Designing a minibinder against a tail assembly chaperone

The target is a tail assembly chaperone with this sequence: MLVKINGKKLHLTTFEVETTVKNVRACLKAQKVFAKLSIAINKVKDDDDQSILDVLTAQENLLDEEEKFLKKILHLSDAQVDKIEDSAPEDVSEFVTDLIGKILQVDDSKSDND

The starting binder has this sequence: SEEELARRLKKALLEAIKRVREIGKELQEEAEEEGGTPKAYFRASARLPPAIAAIFHEAKQEVFSQ

The structures here are computed, not measured, so every effect on binding is a prediction.

Q: In what direction, if any, would glutamate in place of Arg21, on the binder's first helix, move predicted binding?

A: Downward. Arg21 hydrogen bonds to the backbone of the target's Ile41, Asn42 and Val44 and rests against Ile41, whereas glutamate only grazes Ile41. A carboxylate cannot donate hydrogen bonds to backbone carbonyls, which probably explains the loss, despite a new bond from the binder's Lys10 to the backbone of the target's Asp46. The starting design remains the running best.

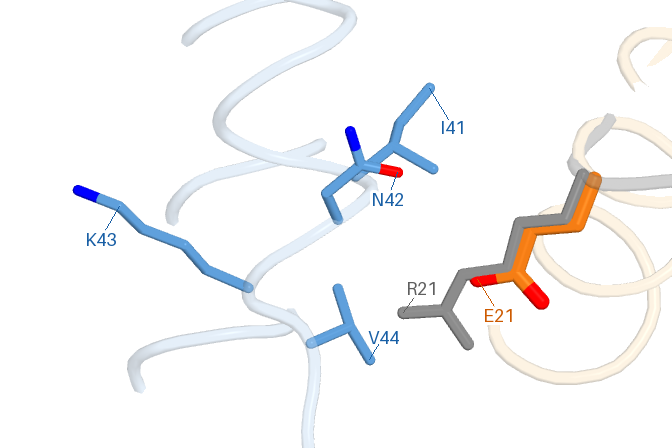
Glutamate (new side chain, orange) in place of Arg21 (old side chain, gray), with the target's Ile41, Asn42, Lys43 and Val44 in blue. Only one of the repeated predictions is pictured each time, with dashes for its possible hydrogen bonds; some don't hold up in repeat predictions, and the text doesn't count them.

Q: Is methionine in place of Phe56, on the binder's second helix, predicted to be deleterious to binding?

A: No, it is about neutral. The phenyl ring lies against the target's Val55 and Gln59, while methionine only brushes those two and Leu56. A long, flexible, nonpolar chain may cover enough of this surface to stand in for the ring, but it offers no advantage, so Phe56 stays.

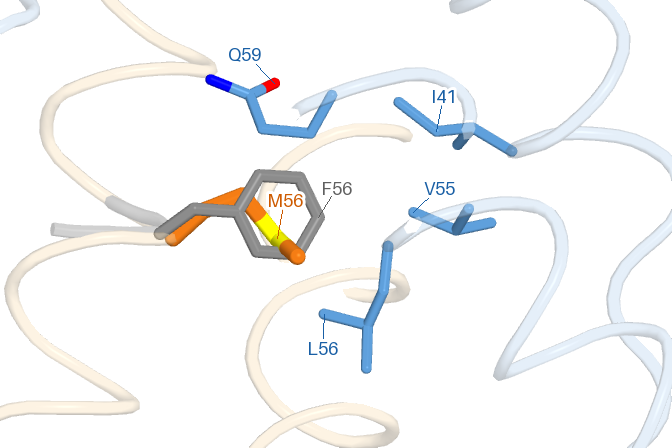
Methionine in place of Phe56, with the target's Ile41, Val55, Leu56 and Gln59.

Q: With lysine in place of Gly24 and tyrosine in place of Lys60, does the binder show enhanced predicted affinity over the running best?

A: Yes, greatly enhanced. On the first helix, Gly24 has no lasting contact, while lysine reaches the target's Ser38 with a hydrogen bond. On the second, Lys60 only skims the target's Leu56 and Gln59, while tyrosine lies against Leu56 and hydrogen bonds to Gln59, a ring and a hydroxyl suiting this partly nonpolar, partly polar patch. The binder's His57 also gains a hydrogen bond to the target's Glu90, although the binder's Ile17, Arg21 and Ile52 each lose some packing. This round cannot divide the credit between the swaps, and both enter the running best.

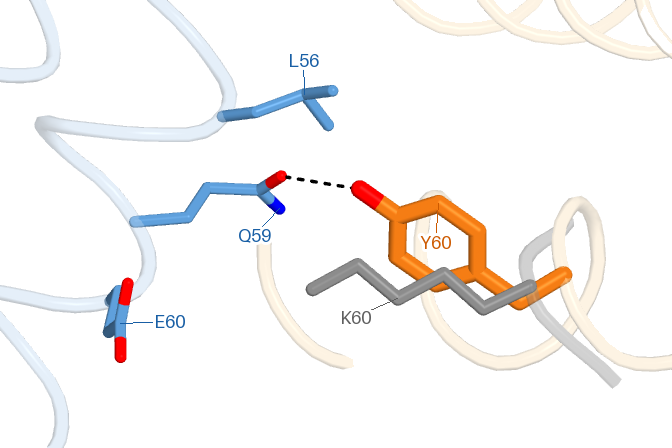
Tyrosine in place of Lys60, with the target's Leu56, Gln59 and Glu60.

Q: Is modelled binding lower or higher once the binder has tyrosine in place of Ile17 and tyrosine in place of Pro49?

A: Lower. On the first helix, Ile17 contacts the target's Val44, and tyrosine adds the target's Ile52 and Val55, with a hydrogen bond to that Ile52's backbone. On the second helix, Tyr49 meets the target's Phe34 and Thr97 as proline does. The binder's Arg21 loses its bond to the target's Asn42, hinting that extra bulk disturbs the fit even as other contacts form. Either swap could be responsible, and neither is kept.

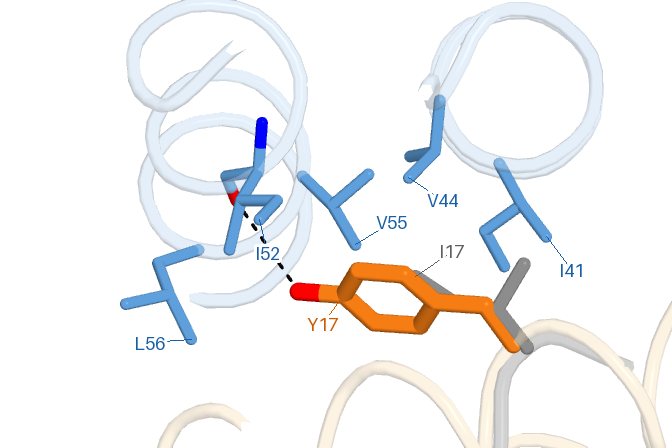
Tyrosine in place of Ile17, with the target's Val44, Ile52 and Val55.

Q: Should we expect a binder with glutamate in place of Pro50 and valine in place of Ile52, both on its second helix, to keep, gain or lose binding?

A: It is likely to lose a great deal. Pro50 sits against the target's Ser93 and Glu94. Glutamate instead meets Glu90 and Glu94, bringing its negative charge close to that of Glu94, so repulsion is a plausible cause. Valine, meanwhile, keeps isoleucine's contact with the target's Phe34 but loses Ile41, and may share the blame. Both swaps are dropped.

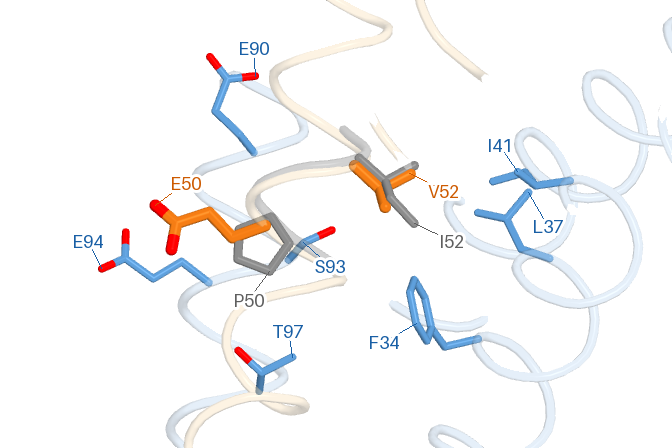
Glutamate in place of Pro50 and valine in place of the binder's Ile52, with the target's Phe34, Ile41, Glu90, Ser93 and Glu94.

Q: Which way, if at all, would leucine in place of the binder's Ile17 move computed binding?

A: Downward. Leucine keeps the contact with the target's Val44 and adds Ile41 and Val55. Yet the binder's Arg21, one helical turn away, loses its bonds to the target backbone at Asn42 and Val44. The differently branched side chain seems to buy packing at the expense of its neighbour's hydrogen bonds. Ile17 stays.

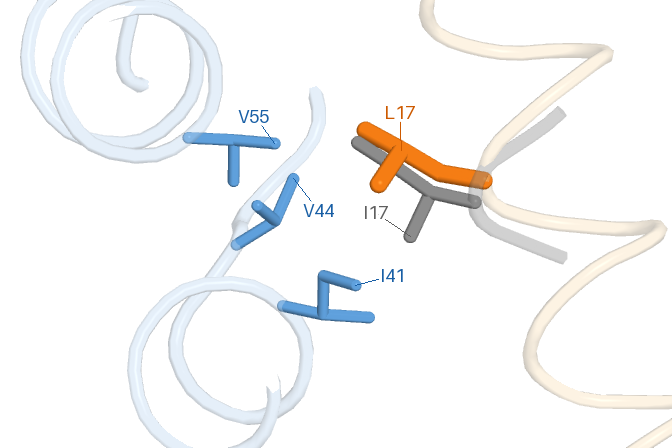
Leucine in place of Ile17, with the target's Ile41, Val44 and Val55.

Q: Is glutamine in place of the binder's Phe56 deleterious to predicted binding?

A: Yes, severely. Glutamine touches and hydrogen bonds to the target's Gln59 but gives up the ring's contact with Val55, and added packing elsewhere does not compensate. Since methionine is tolerated in the starting design, the likely need here is nonpolar bulk, which an amide supplies poorly. Phe56 is retained.

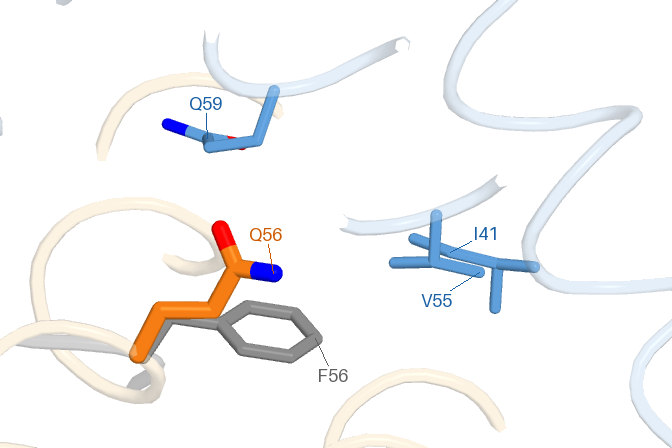
Glutamine in place of Phe56, with the target's Ile41, Val55 and Gln59.

Q: Does a binder with glycine in place of Lys24 and glutamate in place of Pro50 show enhanced modelled affinity over the running best?

A: No, diminished. Returning to glycine removes the hydrogen bond to the target's Ser38, and glutamate again puts like charge beside the target's Glu94. Each is a reasonable source of the loss, but this round does not separate them. The running best stands.

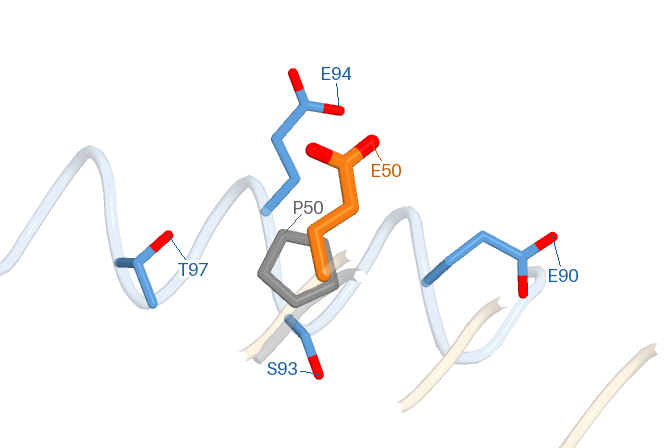
Glutamate in place of Pro50, with the target's Glu90, Ser93, Glu94 and Thr97.

Q: Is predicted binding lower or higher with arginine in place of Lys39 and tyrosine in place of Phe56, both on the binder's second helix?

A: Much lower. Lys39 forms a salt bridge with Asp108 in a target loop, whereas arginine finds no stable partner. Tyrosine keeps phenylalanine's contacts with the target's Val55 and Gln59, but the binder's Tyr60 loses its hydrogen bond to that glutamine. Either lost interaction might matter, and neither swap goes forward.

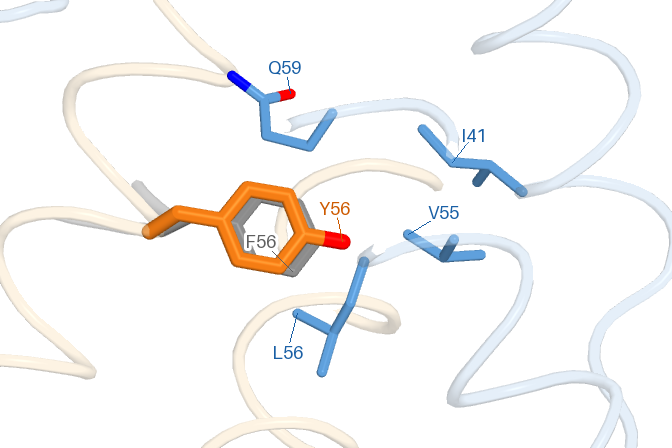
Tyrosine in place of Phe56, with the target's Ile41, Val55, Leu56 and Gln59.

Q: Can you tell me whether the binder is expected to keep, gain or lose binding with threonine in place of its Ile52?

A: It is likely to gain. Isoleucine leans on the target's Phe34 and Ile41, while the smaller, more polar threonine only just reaches Leu37 and Ile41, so the local contacts do not explain the improvement. Farther off, the binder's Arg43 gains a salt bridge to the target's Asp108, perhaps because the helix settles differently. Thr52 joins the running best.

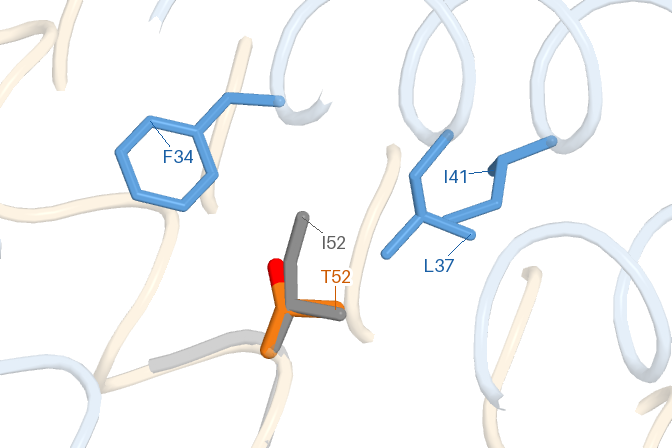
Threonine in place of the binder's Ile52, with the target's Phe34, Leu37 and Ile41.

Q: In what direction, if any, would isoleucine in place of the binder's Arg21 shift modelled binding?

A: Downward. Isoleucine preserves the packing against the target's Ile41 but cannot make arginine's hydrogen bonds to the backbone of Ile41, Asn42 and Val44. With both an acidic and a nonpolar replacement falling short, hydrogen bond donation looks like this position's main job. Arg21 stays.

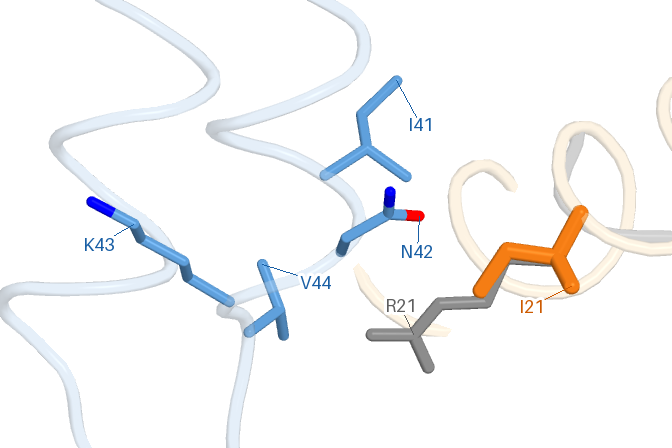
Isoleucine in place of Arg21, with the target's Ile41, Asn42, Lys43 and Val44.

Q: Is phenylalanine in place of the binder's Pro49 expected to be deleterious to binding?

A: Yes, deleterious. Both side chains contact the target's Phe34 and Thr97, and the binder's Phe42 even gains contact with the target's Ile100. The contacts leave the loss unexplained, though a bulky aromatic ring may simply fit poorly here. The swap is set aside.

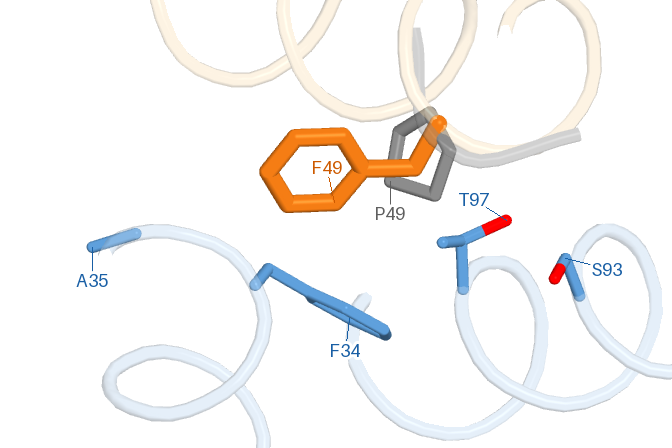
Phenylalanine in place of Pro49, with the target's Phe34, Ala35, Ser93 and Thr97.

Q: With lysine in place of Ile17 and glycine in place of Ala46, is the binder's computed affinity enhanced over the running best?

A: No, sharply diminished. In the running best, Ile17 nestles against the target's Val44 and Val55, and Ala46, on the second helix, makes a backbone hydrogen bond to the target's Thr97. The variant cannot be placed reliably on the target, so its contacts are unknown. A charge on a nonpolar patch and a helix loosened by glycine are both possible causes. Neither swap is kept.

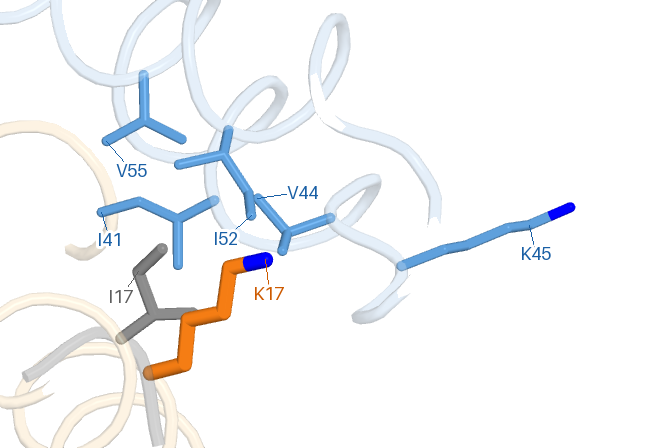
Lysine in place of Ile17, with the variant overlaid on the earlier design's pose beside the target's Ile41, Val44, Ile52 and Val55.

Q: Is binding predicted to be lower or higher when the binder has lysine in place of Arg43 and valine in place of Phe56?

A: Far lower. On the second helix, Lys43 keeps arginine's charge but not its salt bridge to the target's Asp108. Valine gives up the ring's contacts with the target's Val55 and Gln59 and merely grazes Leu56, while the binder's His57 and Tyr60 lose their hydrogen bonds. Valine may be too short despite being nonpolar, though its effect is not isolated. Both swaps are discarded.

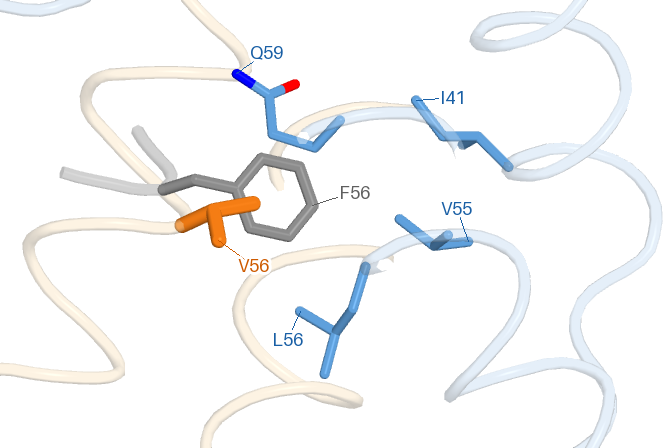
Valine in place of Phe56, with the target's Ile41, Val55, Leu56 and Gln59.

Q: Would you expect the binder to keep, gain or lose binding with isoleucine in place of Ala54 on its second helix?

A: It is likely to lose heavily. Either residue touches the target's Glu90, but with isoleucine the binder's His57 loses its packing against the target's Pro89, as does the binder's Tyr60 against the target's Gln59. The larger side chain may act as a wedge, lifting this stretch of helix away. Ala54 stays.

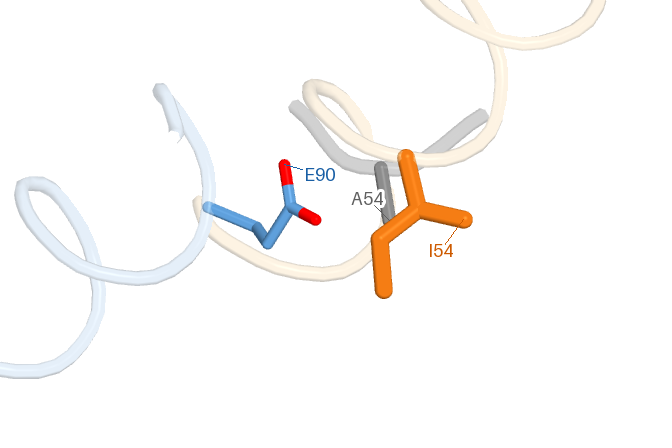
Isoleucine in place of Ala54, with the target's Glu90.

Q: Which way, if any, would tyrosine in place of the binder's Pro50 move predicted binding?

A: Steeply downward. Tyrosine meets the target's Ser93 and Glu94 as proline does, but the binder's neighbouring Pro49 loses contact with the target's Thr97. That suggests there is too little room for a large ring against this target helix. The running best is unchanged.

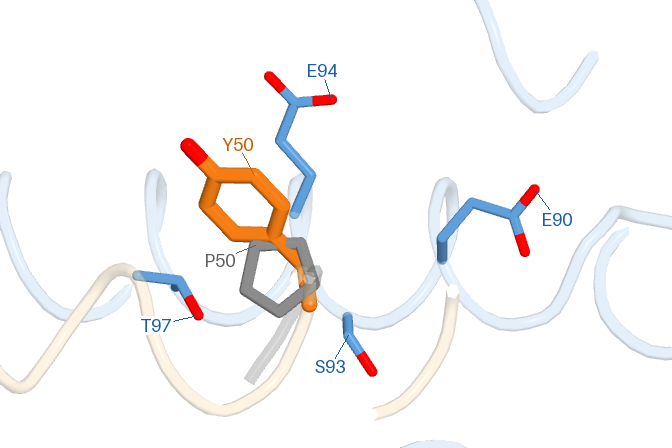
Tyrosine in place of Pro50, with the target's Glu90, Ser93, Glu94 and Thr97.

Q: Is it deleterious to modelled binding to give the binder glutamine in place of Pro49 and valine in place of Pro50?

A: No, it is advantageous. Glutamine retains the contacts with the target's Phe34 and Thr97 and adds a hydrogen bond to Glu66, a natural partner for an amide. Valine, compact and uncharged, keeps the target's Ser93 and Glu94. The binder's Phe42, Ala46 and Leu48 gain packing against the target's Ile100, Thr97 and Phe34 respectively, although the binder loses the Arg43 salt bridge and the Ala46 backbone bond. Removing two prolines may also let the helix form more regularly. The gain belongs to the pair, and both enter the running best.

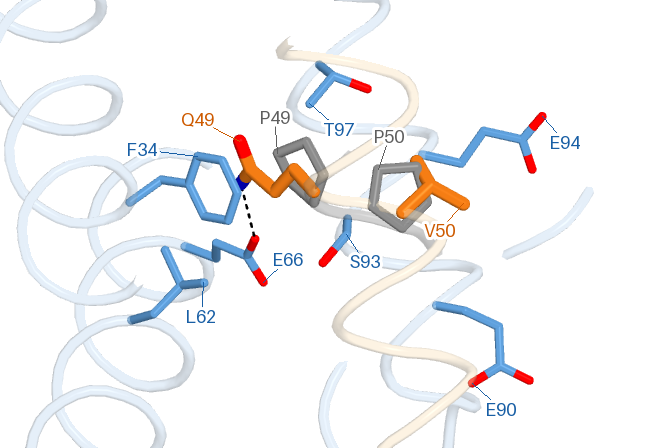
Glutamine in place of Pro49 and valine in place of Pro50, with the target's Phe34, Glu66, Ser93, Glu94 and Thr97.

Q: Does asparagine in place of His57, on the binder's second helix, enhance predicted affinity over the running best?

A: No, it is comparable. Histidine rests on the target's Ala88 and Pro89 and hydrogen bonds to Glu90, while asparagine keeps only the Pro89 contact. Histidine's extra interactions therefore seem to be worth little, but with nothing gained, His57 remains.

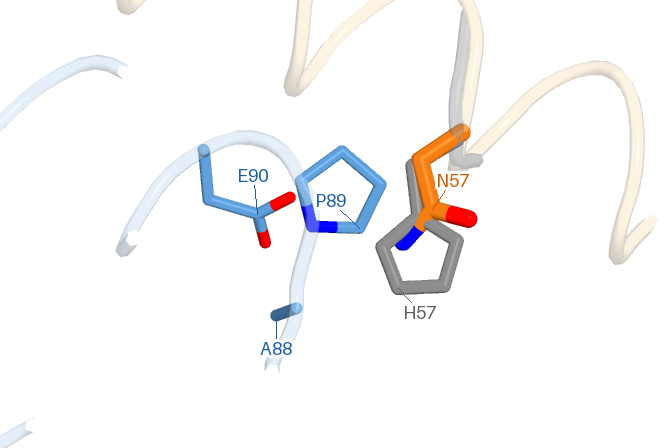
Asparagine in place of His57, with the target's Ala88, Pro89 and Glu90.

Q: Is computed binding lower or higher with isoleucine in place of Leu13 on the binder's first helix?

A: Neither; it is essentially the same. Both isomers lie against the target's Ile52 and Leu56, a nonpolar patch that appears to accept either shape. The binder's Arg21 and Phe56 lose a little packing without evident cost. Leu13 is kept.

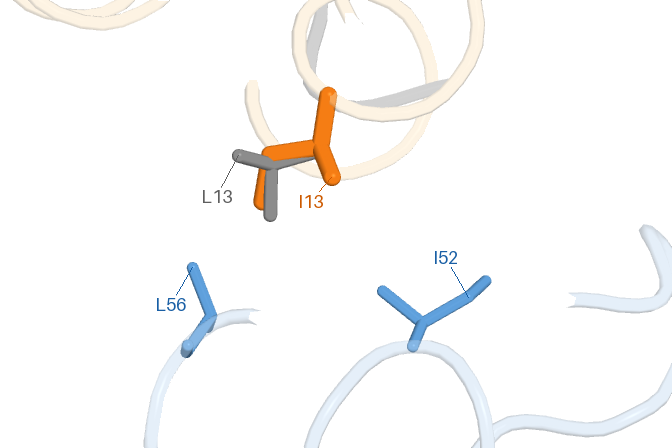
Isoleucine in place of Leu13, with the target's Ile52 and Leu56.

The best design overall carries Lys24, Gln49, Val50, Thr52 and Tyr60, and is predicted to bind far better than the start, with a confidently modelled interface. Its sequence is: SEEELARRLKKALLEAIKRVREIKKELQEEAEEEGGTPKAYFRASARLQVATAAIFHEAYQEVFSQ

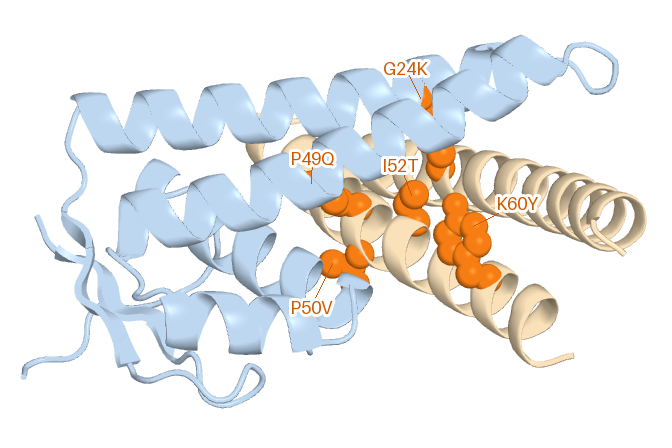
The whole final complex, with the target in pale blue, the binder in pale orange and the side chains that differ from the start as orange spheres.

What, then, does this target want? On the binder's first helix, the predictions favor nonpolar side chains at 13 and 17, facing the target's Val44, Ile52, Val55 and Leu56. Leucine or isoleucine serves at 13, while isoleucine fares best of those tried at 17. They favor arginine at 21, donating hydrogen bonds to the target backbone, and lysine at 24, reaching the target's Ser38, though that lysine's benefit is seen only together with tyrosine at 60.

On the second helix, they favor a sizeable nonpolar residue at 56 and that tyrosine at 60, together covering the target's Val55, Leu56 and Gln59. They also favor glutamine at 49 paired with compact valine at 50, threonine over isoleucine at 52, and a small alanine at 54, while 57 accepts histidine or asparagine.

The predictions argue against aromatic rings at binder positions 49 and 50, extra bulk at 54, a polar amide at 56 and changes that disturb the hydrogen bonds of the binder's Arg21. Less certainly, since the evidence comes from paired swaps, they also disfavor a charge at 17, a short side chain at 56 and a negative charge at 50, beside the target's Glu90 and Glu94.